# Fitting a nanobody to a phage tail assembly protein

A site that mixes exposed hydrophobic side chains with charged groups and backbone poses a chemical problem: a binder must cover the greasy parts without stranding polar atoms away from water. Here that site lies on a phage tail assembly protein from Moraxellaceae, and the binder is a nanobody.

Target sequence: MSKDNQTQELPAATVQNPDLETVTLDTPIVRGDTVISQITIRKPKAGSLRGLSLTDVLKLEFDAIAKLVPRVASPVLVEHDLADMDLADFTKVATAVVGFFASPAERAKAKANLESQSA

Starting nanobody: QVQLVESGGGSVQPGGSLRLSCVVSGYTSNIFYMGWFRQVPGKGLEWVSGIFLRAGFTYYADSVKGRFTISQDNAKNTVYLQMNSLKPEDTAMYYCAAKTLSSFSRGGFDYWGKGTQVTVSS

The two are predicted to dock like this:
């Protein structure tokens, strides 16, 4: 009997990570045989904004968002993926990434607001 | 089709307050972000504040953070800019602007108001 106790500390998947935001795409990205239906956005750090204007990001300039998202997205995305994205999905991705510049309390309220509107 | 109408501008002394309103009329269902901009004659347009209408996130330029508050009243299709502790450098024509899903990939804002003047002087 090998025990499986060495995996007890593993499933971080059961813990909400405040530095991550997952976006489900209504129109998945198809890349060869791969289908991407979810994108996880990490909280941007100062280095994530290198060469970008925070003002352009906060006013949702497309080029700024399209450059920022690939720096913080998983699975890996490129600017072309964002340019071809369904506009409603792109708005969800943009909201997720820009939402990290809001306070944790504001983000929690936004989540409740968006869930109540999508009924 | 969509019209934005600003109001609430005027003259106040330094340290005073004003509340700007931006009433949105016409076909509004695809607007997801609204911003306030200002322009001093002879200078470029400066972004002041923005709000995501669904999520409710609010953002501010560093020059106004802590003094200005953007908010919305969805029932009235209105966005507000509460301006407190006004300074002479806040003197400008103030514009509201709306970004729709169709313009997002092109950048910029689809609709602009005609502006309302704010003058802060002793």
């Amino acid at each position: 009997m090998s025990k499986d106790n060495q995996t007890q500390e593993l499933p971080a998947a059961t813990v909400q990570n405040p530095d991550l935001e997952t976006v489900t795409l209504d129109t998945p990205i198809v890349r060869g045989d791969t289908v991407i239906s979810q994108i996880t956005i990490r909280k941007p750090k100062a280095g994530s904004l290198r060469g970008l204007s925070l003002t352009d990001v906060l006013k949702l300039e497309f080029d700024a968002i399209a450059k920022l998202v690939p720096r913080v997205a998983s699975p890996v995305l490129v600017e072309h993926d964002l340019a071809d994205m369904d506009l409603a999905d792109f708005t969800k991705v943009a909201t997720a990434v820009v939402g990290f510049f809001a306070s944790p309390a504001e983000r929690a309220k936004a989540k409740a607001n968006l869930e109540s509107q999508s009924a | 089709q969509v019209q934005l109408v600003e109001s609430g501008g005027g003259s106040v002394q330094p340290g005073g307050s004003l509340r700007l309103s931006c009433v949105v009329s016409g076909y509004t269902s695809n607007i997801f972000y609204m911003g306030w901009f200002r322009q001093v004659p002879g200078k470029g347009l400066e972004w002041v504040s923005g709000i995501f209408l669904r999520a409710g996130f609010t953002y501010y330029a560093d020059s106004v953070k802590g003094r200005f508050t953007i908010s919305q009243d969805n029932a009235k299709n209105t966005v507000y800019l509460q301006m407190n502790s006004l300074k002479p450098e806040d003197t400008a024509m103030y514009y509201c602007a709306a970004k729709t899903l169709s313009s997002f990939s092109r950048g910029g804002f689809d609709y602009w108001g005609k502006g309302t003047q704010v003058t802060v002087s002793s």

All structures and effects on binding come from a predictive model's assessment of the interface, and none is measured. Numbering runs sequentially along each chain, without an antibody scheme. Each mutant is made from the incumbent, the best design so far.

## CDR1, CDR2 and the target's helices

What happens with Y33E in CDR1 and A55F in CDR2? The pair is predicted to destabilize the complex severely and is dropped. In the starting design, binder Y33 hydrogen-bonds to the backbone of target L58 and lies against K59 and L60, while binder A55 meets target L114. Glutamate probably replaces that ring poorly, but the mutant has no reliable pose and either edit could be responsible.

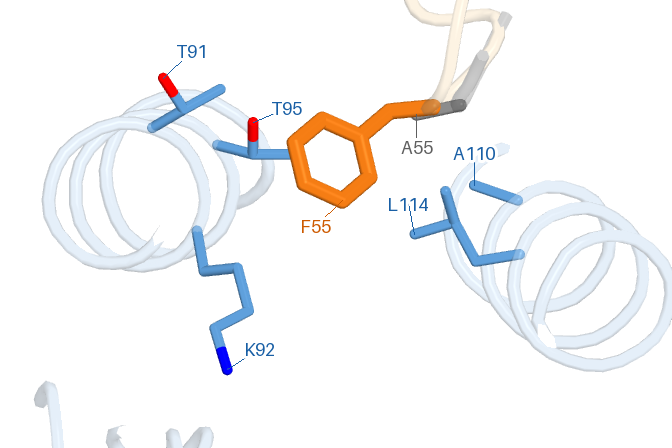
A55F near target T95, A110 and L114, with the mutant laid onto the incumbent's pose, the old side chain gray, the new one orange and target residues blue. These views use one predicted model apiece and draw its polar contacts as dashes; only those that persist from model to model count as bonds in the text.

How do the CDR2 edits R54I and A55G fare? They are predicted to impair binding greatly, so the starting design stays. Isoleucine cannot make the hydrogen bond from binder R54 to target Q117, and glycine lacks alanine's methyl group beside target L114. Glycine may also loosen the loop, although the mutant's placement is too uncertain to interpret.

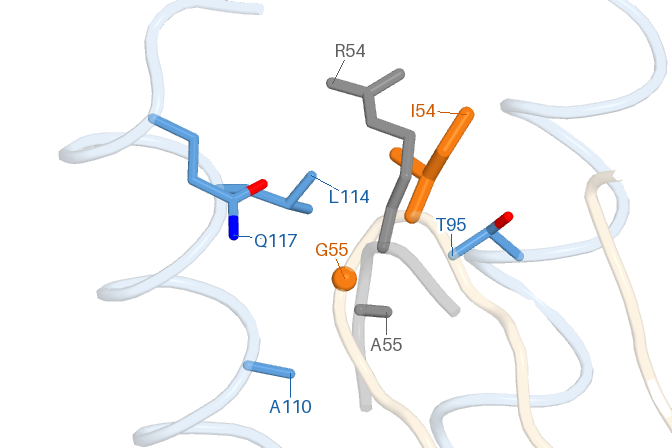
R54I and A55G with target T95, A110, L114 and Q117.

What about F52L and Y59I in CDR2, together with K99V and S102I in CDR3? This set is predicted to impair binding and is discarded. Beforehand, binder F52 covers target L60, T95 and V98, and binder Y59 sits among target L58, V98, F101 and A102, bonding to the V98 backbone. Binder K99 rests on target L60, and binder S102 grazes target L87. Losing the aromatic rings may matter, but no dependable pose emerges.

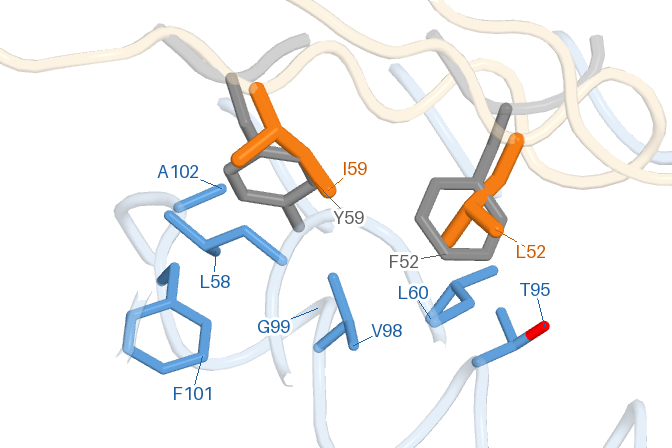
Y59I and F52L among target L58, L60, V98 and F101.

## The CDR3 and CDR2 edges

What does a negative charge in CDR3, S102D, do? Predicted binding is essentially unchanged, and the incumbent remains. Aspartate, like serine, only brushes target L87, suggesting that the position is exposed enough to carry a charge.

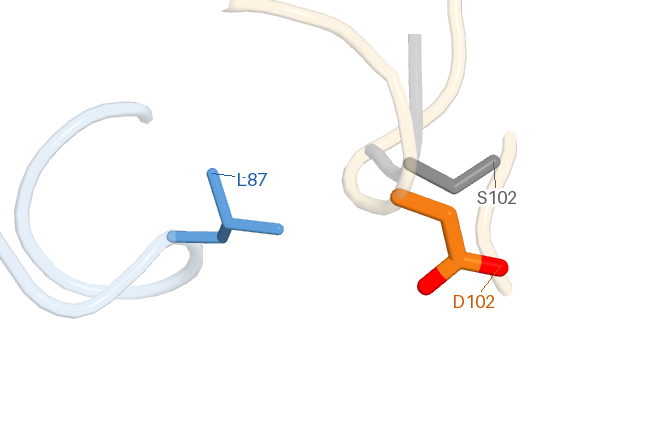
S102D beside target L87.

What follows from A55L in CDR2? A large stabilization of the complex is predicted, and this mutant becomes the incumbent. Alanine rests against target L114, whereas leucine only skims target T95 and A110. Packing also lapses between binder Y33 and target K59, and between binder S105 and target F62. These contacts do not explain the gain.

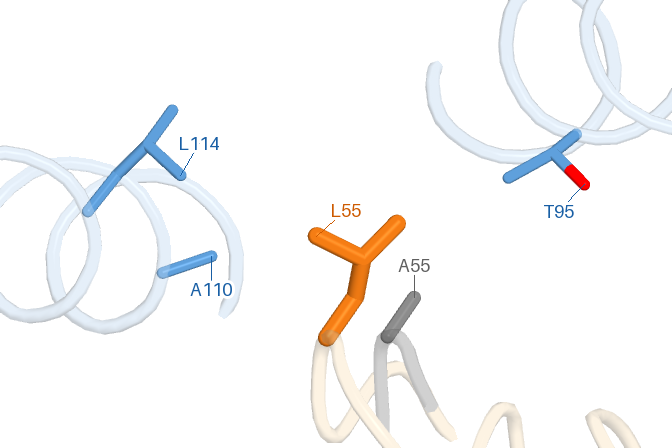
A55L with target T95, A110 and L114.

How does CDR3 take L101W? The edit is predicted to impair binding sharply and is not kept. Leucine fits against target T91, but tryptophan makes only glancing contact with target L87, A88 and T91. The rigid indole may be too bulky to settle there.

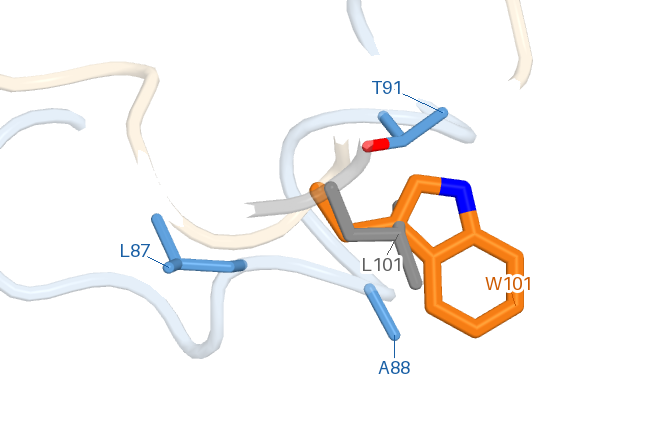
L101W near target L87, A88 and T91.

What comes of pairing F52L in CDR2 with G107S in CDR3? Together they are predicted to improve binding, and both join the incumbent. Leucine touches target L60, T95 and V98 more lightly than phenylalanine, and serine, like glycine, just reaches target E61. Binder Y33 regains its packing against target K59, perhaps through a small shift in seating. Neither edit can be credited alone.

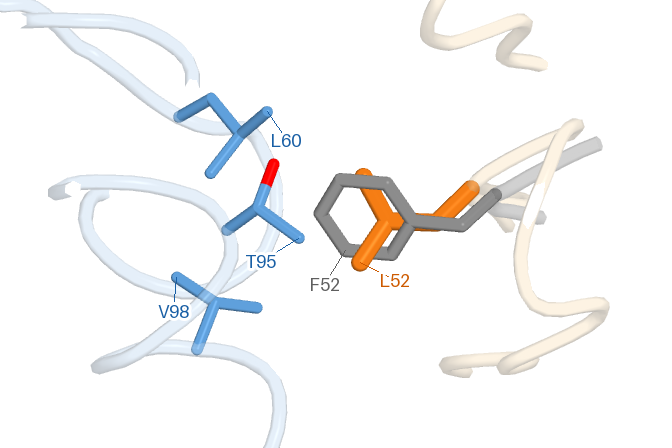
F52L facing target L60, T95 and V98.

## The aromatic contacts and the patch around target L87

What if F57N and T58K in CDR2 accompany K99I and F104V in CDR3? The complex is predicted to be strongly destabilized, and the edits are dropped. In the incumbent, binder F57 spans target G99, A102, E106, R107 and A110, and binder T58 hydrogen-bonds to target E106. Binder K99 bonds to the backbone of target L60, while binder F104 lies on target L87 and F90. The mutant cannot be placed reliably, plausibly because so many supports change together.

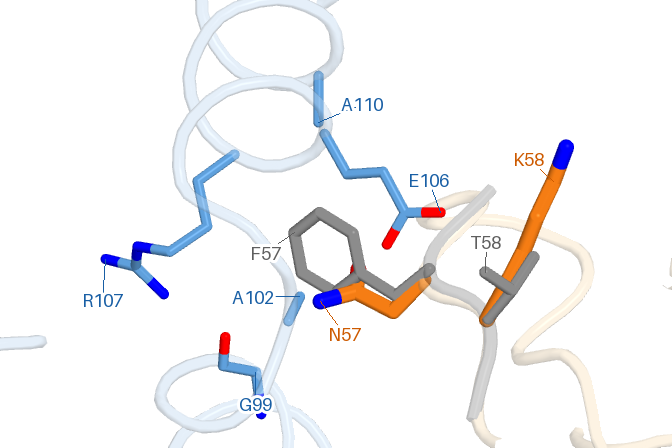
F57N and T58K near target A102, E106 and R107, with the mutant laid onto the incumbent's pose.

What does S105R do in CDR3? It is predicted to leave stability about the same and is not adopted. Serine scarcely meets target L87, whereas arginine lies along target F62 and L87 and hydrogen-bonds to the backbones of A83 and M85. The cost of ordering and desolvating a long charged side chain may offset these contacts.

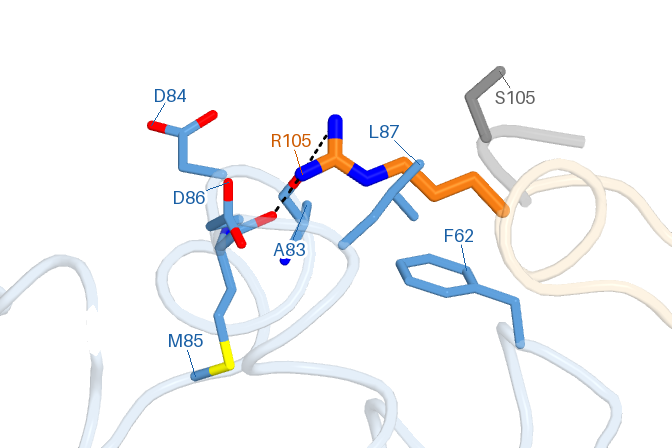
S105R with target F62, A83, M85 and L87.

How do Y59H in CDR2 and F109R in CDR3 perform? They are predicted to destabilize the complex, so the incumbent stands. Histidine keeps the bond to the target V98 backbone and still meets L58 and F101, but loses packing against V98 and A102. Arginine gives up phenylalanine's contact with target K59. These losses seem to outweigh new packing of binder F104 and S105 against target F62 and L87, respectively.

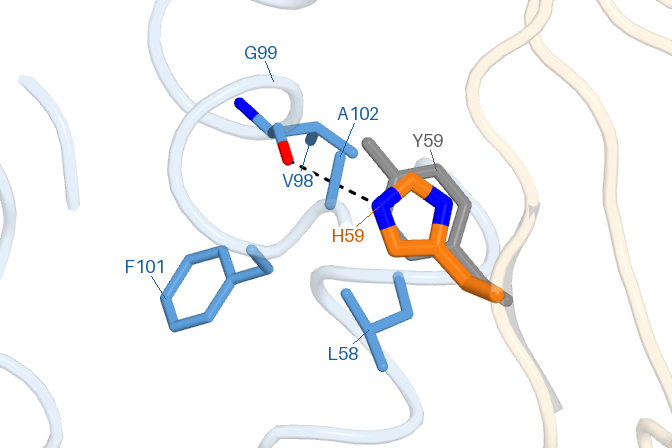
Y59H among target L58, V98, F101 and A102.

What is the effect of Y33K in CDR1? Binding is predicted to be badly impaired, and tyrosine stays. Lysine can donate a hydrogen bond, as tyrosine does to the target L58 backbone, but it offers no flat ring to target K59 and L60 and brings like charge near K59. With no trustworthy pose the mechanism is an inference, but this lone edit shows that the position matters.

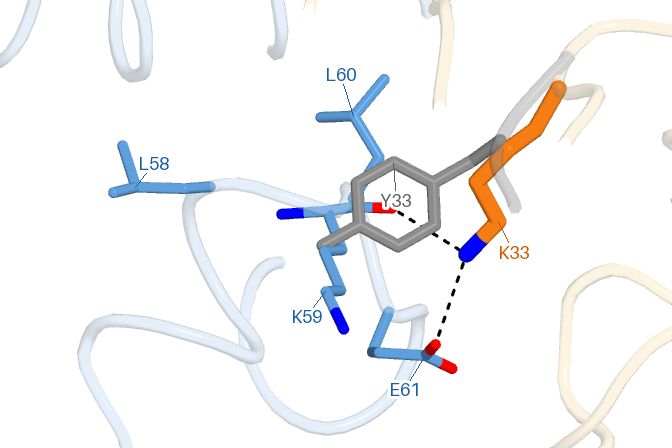
Y33K beside target L58, K59, L60 and E61.

What happens when CDR3 receives L101K, F104L, S105R and R106E? The combination is predicted to stabilize the complex and becomes the incumbent. Binder K101 gives up leucine's packing against target T91 and only brushes L87. Position 104 shifts from target L87 and F90 to F90 and T91. Binder R105 nestles against target F62, A83, L87 and F90, bonding to the backbones of L82, A83 and M85. Binder position 106, previously without steady contact, grazes target F62.

Arginine suits the backbone carbonyls often exposed near a helix end. Yet S105R alone is neutral, so the gain appears to need at least one of its companions.

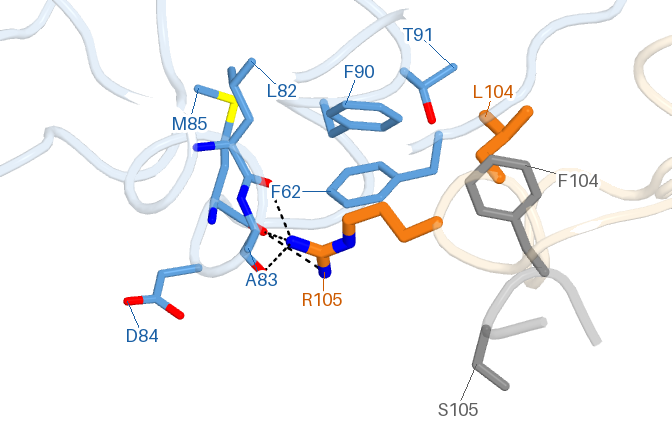
S105R and F104L with target F62, L82, A83, M85, F90 and T91, the old binder laid onto the new pose.

## The target's last helices and the loop at E61

What about L55F and F57V in CDR2, with E106K and G108T in CDR3? This mutant is predicted to impair binding heavily and is set aside. Binder F55 gains packing against target T95 and L114, but binder V57 only skims target A102, E106 and A110. Binder K106 brushes target E61 and F62, position 108 loses its backbone bond to target E61, and binder R105 slips off target F90. The losses at 57 and 108 are plausible causes, though neither is isolated.

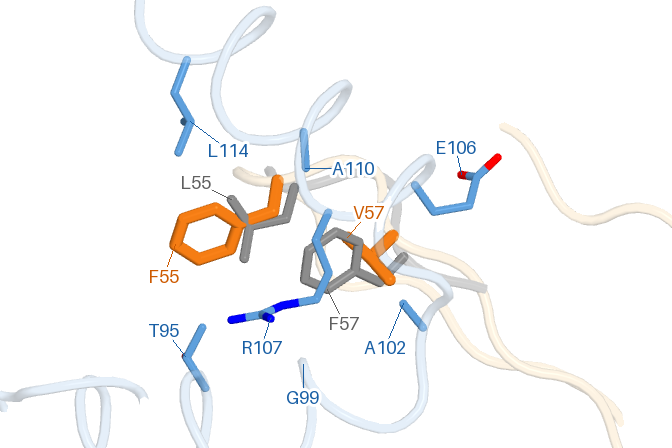
F57V and L55F along target T95, A102, E106, A110 and L114.

How does F57L in CDR2 combine with L104E, R105Y and G108P in CDR3? Severe destabilization is predicted, and none is retained. Binder L57 preserves most of phenylalanine's contacts, but binder E104 leaves target F90 and T91, and binder Y105 lacks arginine's hydrogen bonds. Proline, which has no backbone NH, loses the bond to target E61. Bonds from binder T58 to target E106 and from binder S107 to target E61 also vanish, so the damage probably has several sources.

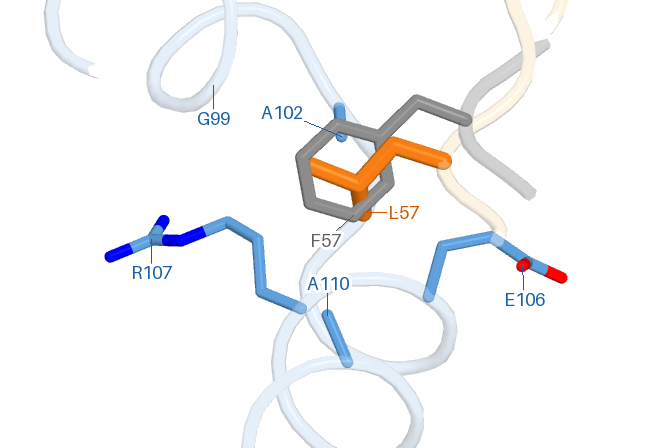
F57L against target G99, A102, E106, R107 and A110.

What results from L52G in CDR2 and L104H in CDR3? The pair is predicted to impair binding greatly, leaving the incumbent in place. Glycine removes a side chain lightly touching target L60 and V98, and histidine puts a polar ring where leucine meets target F90 and T91. Either could reduce hydrophobic cover, but the mutant's pose is unresolved.

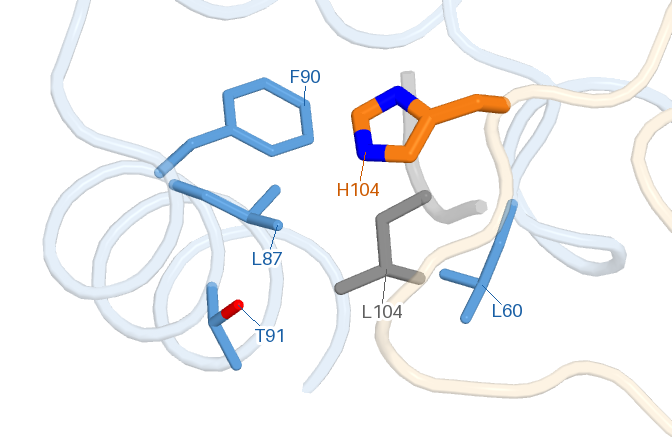
L104H near target L87, F90 and T91, with the mutant laid onto the incumbent's pose.

What does L55Y do in CDR2? Predicted stability hardly moves, so leucine stays. Tyrosine lies against target T95 and L114, where leucine only grazes T95 and A110. The position evidently has room for a ring, but once again its packing does not track the outcome.

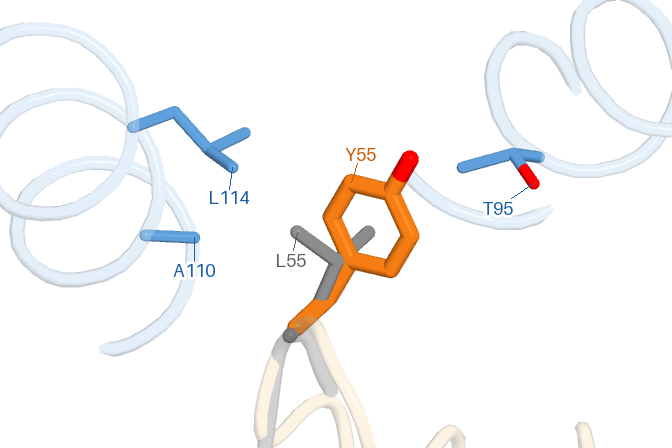
L55Y with target T95, A110 and L114.

How do T58S and Y59F in CDR2 fare alongside S107I and F109L in CDR3? They are predicted to destabilize the complex markedly and are dropped. Binder S58 keeps its bonds to target E106 but loses packing there. Binder F59 fills tyrosine's pocket without bonding to the target V98 backbone, binder I107 loses the bond to target E61, and binder L109 leaves target K59. Binder L52 and L55 gain packing while binder K99 loses it. The missing hydroxyls may matter, though their share cannot be separated.

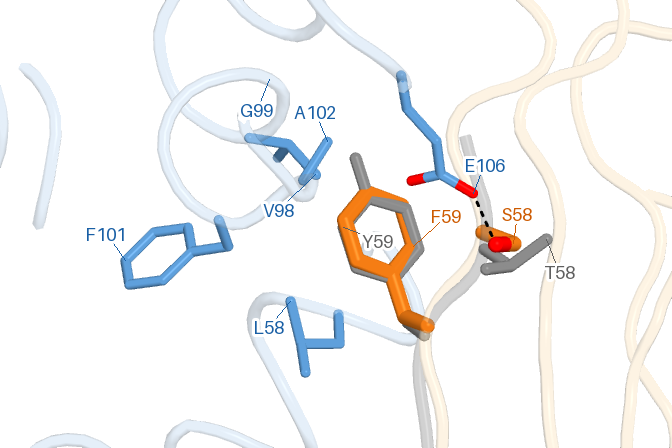
Y59F and T58S with target L58, V98, F101 and E106.

What happens with Y59G in CDR2? A steep impairment of binding is predicted, and the edit is not kept. Glycine loses both the packing against target L58, F101 and A102 and the bond to the V98 backbone. Binder T58 also loses its backbone bond to target E106, although binder L55 gains packing against target T95. Tyrosine likely both fills the pocket and steadies its neighbour.

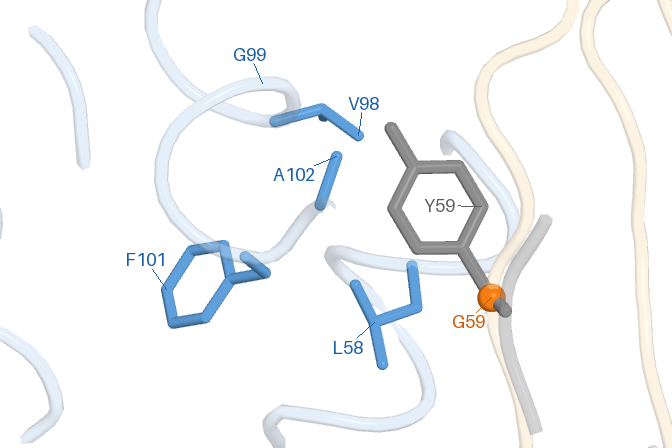
Y59G among target L58, V98, F101 and A102.

## What this target wants

The best design carries F52L, A55L, L101K, F104L, S105R, R106E and G107S. It is predicted to bind far better than the start, and its interface is modelled with confidence.

Final nanobody: QVQLVESGGGSVQPGGSLRLSCVVSGYTSNIFYMGWFRQVPGKGLEWVSGILLRLGFTYYADSVKGRFTISQDNAKNTVYLQMNSLKPEDTAMYYCAAKTKSSLRESGFDYWGKGTQVTVSS

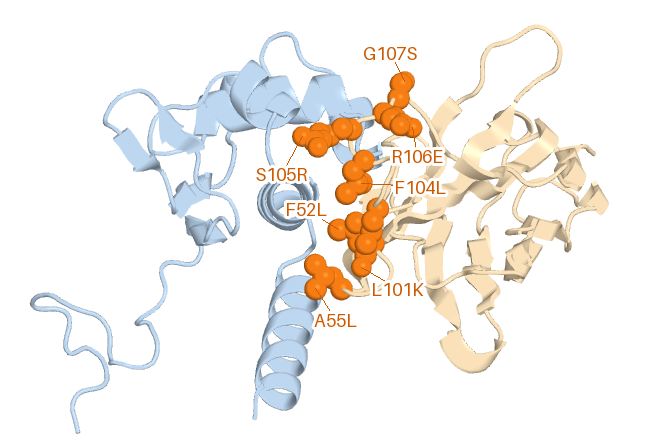
The whole final complex, with the target pale blue, the binder pale orange and side chains that differ from the start as orange spheres.

The predictions most clearly favor tyrosines at binder positions 33 and 59, each pairing ring packing with a hydrogen bond to target backbone. Binder F32, F37, W47, K99 and F109 add cover around target K59 and L60, while binder F57 and T58 hold the region around target E106. Position 55 does much better with leucine than alanine, and accepts tyrosine about equally.

In CDR3, the favored arrangement is hydrophobic L104 against target F90, binder R105 reaching the backbone around target A83, and small binder residues S107 and G108 bonding to target E61. Support for these, and for leucine at 52, comes from combined edits.

The predictions argue against lysine at 33, glycine at 59 and tryptophan at 101. Less directly, they disfavor small residues at 57, polar ones at 104, replacing glycine at 108, and introducing glycine at 52 or 55.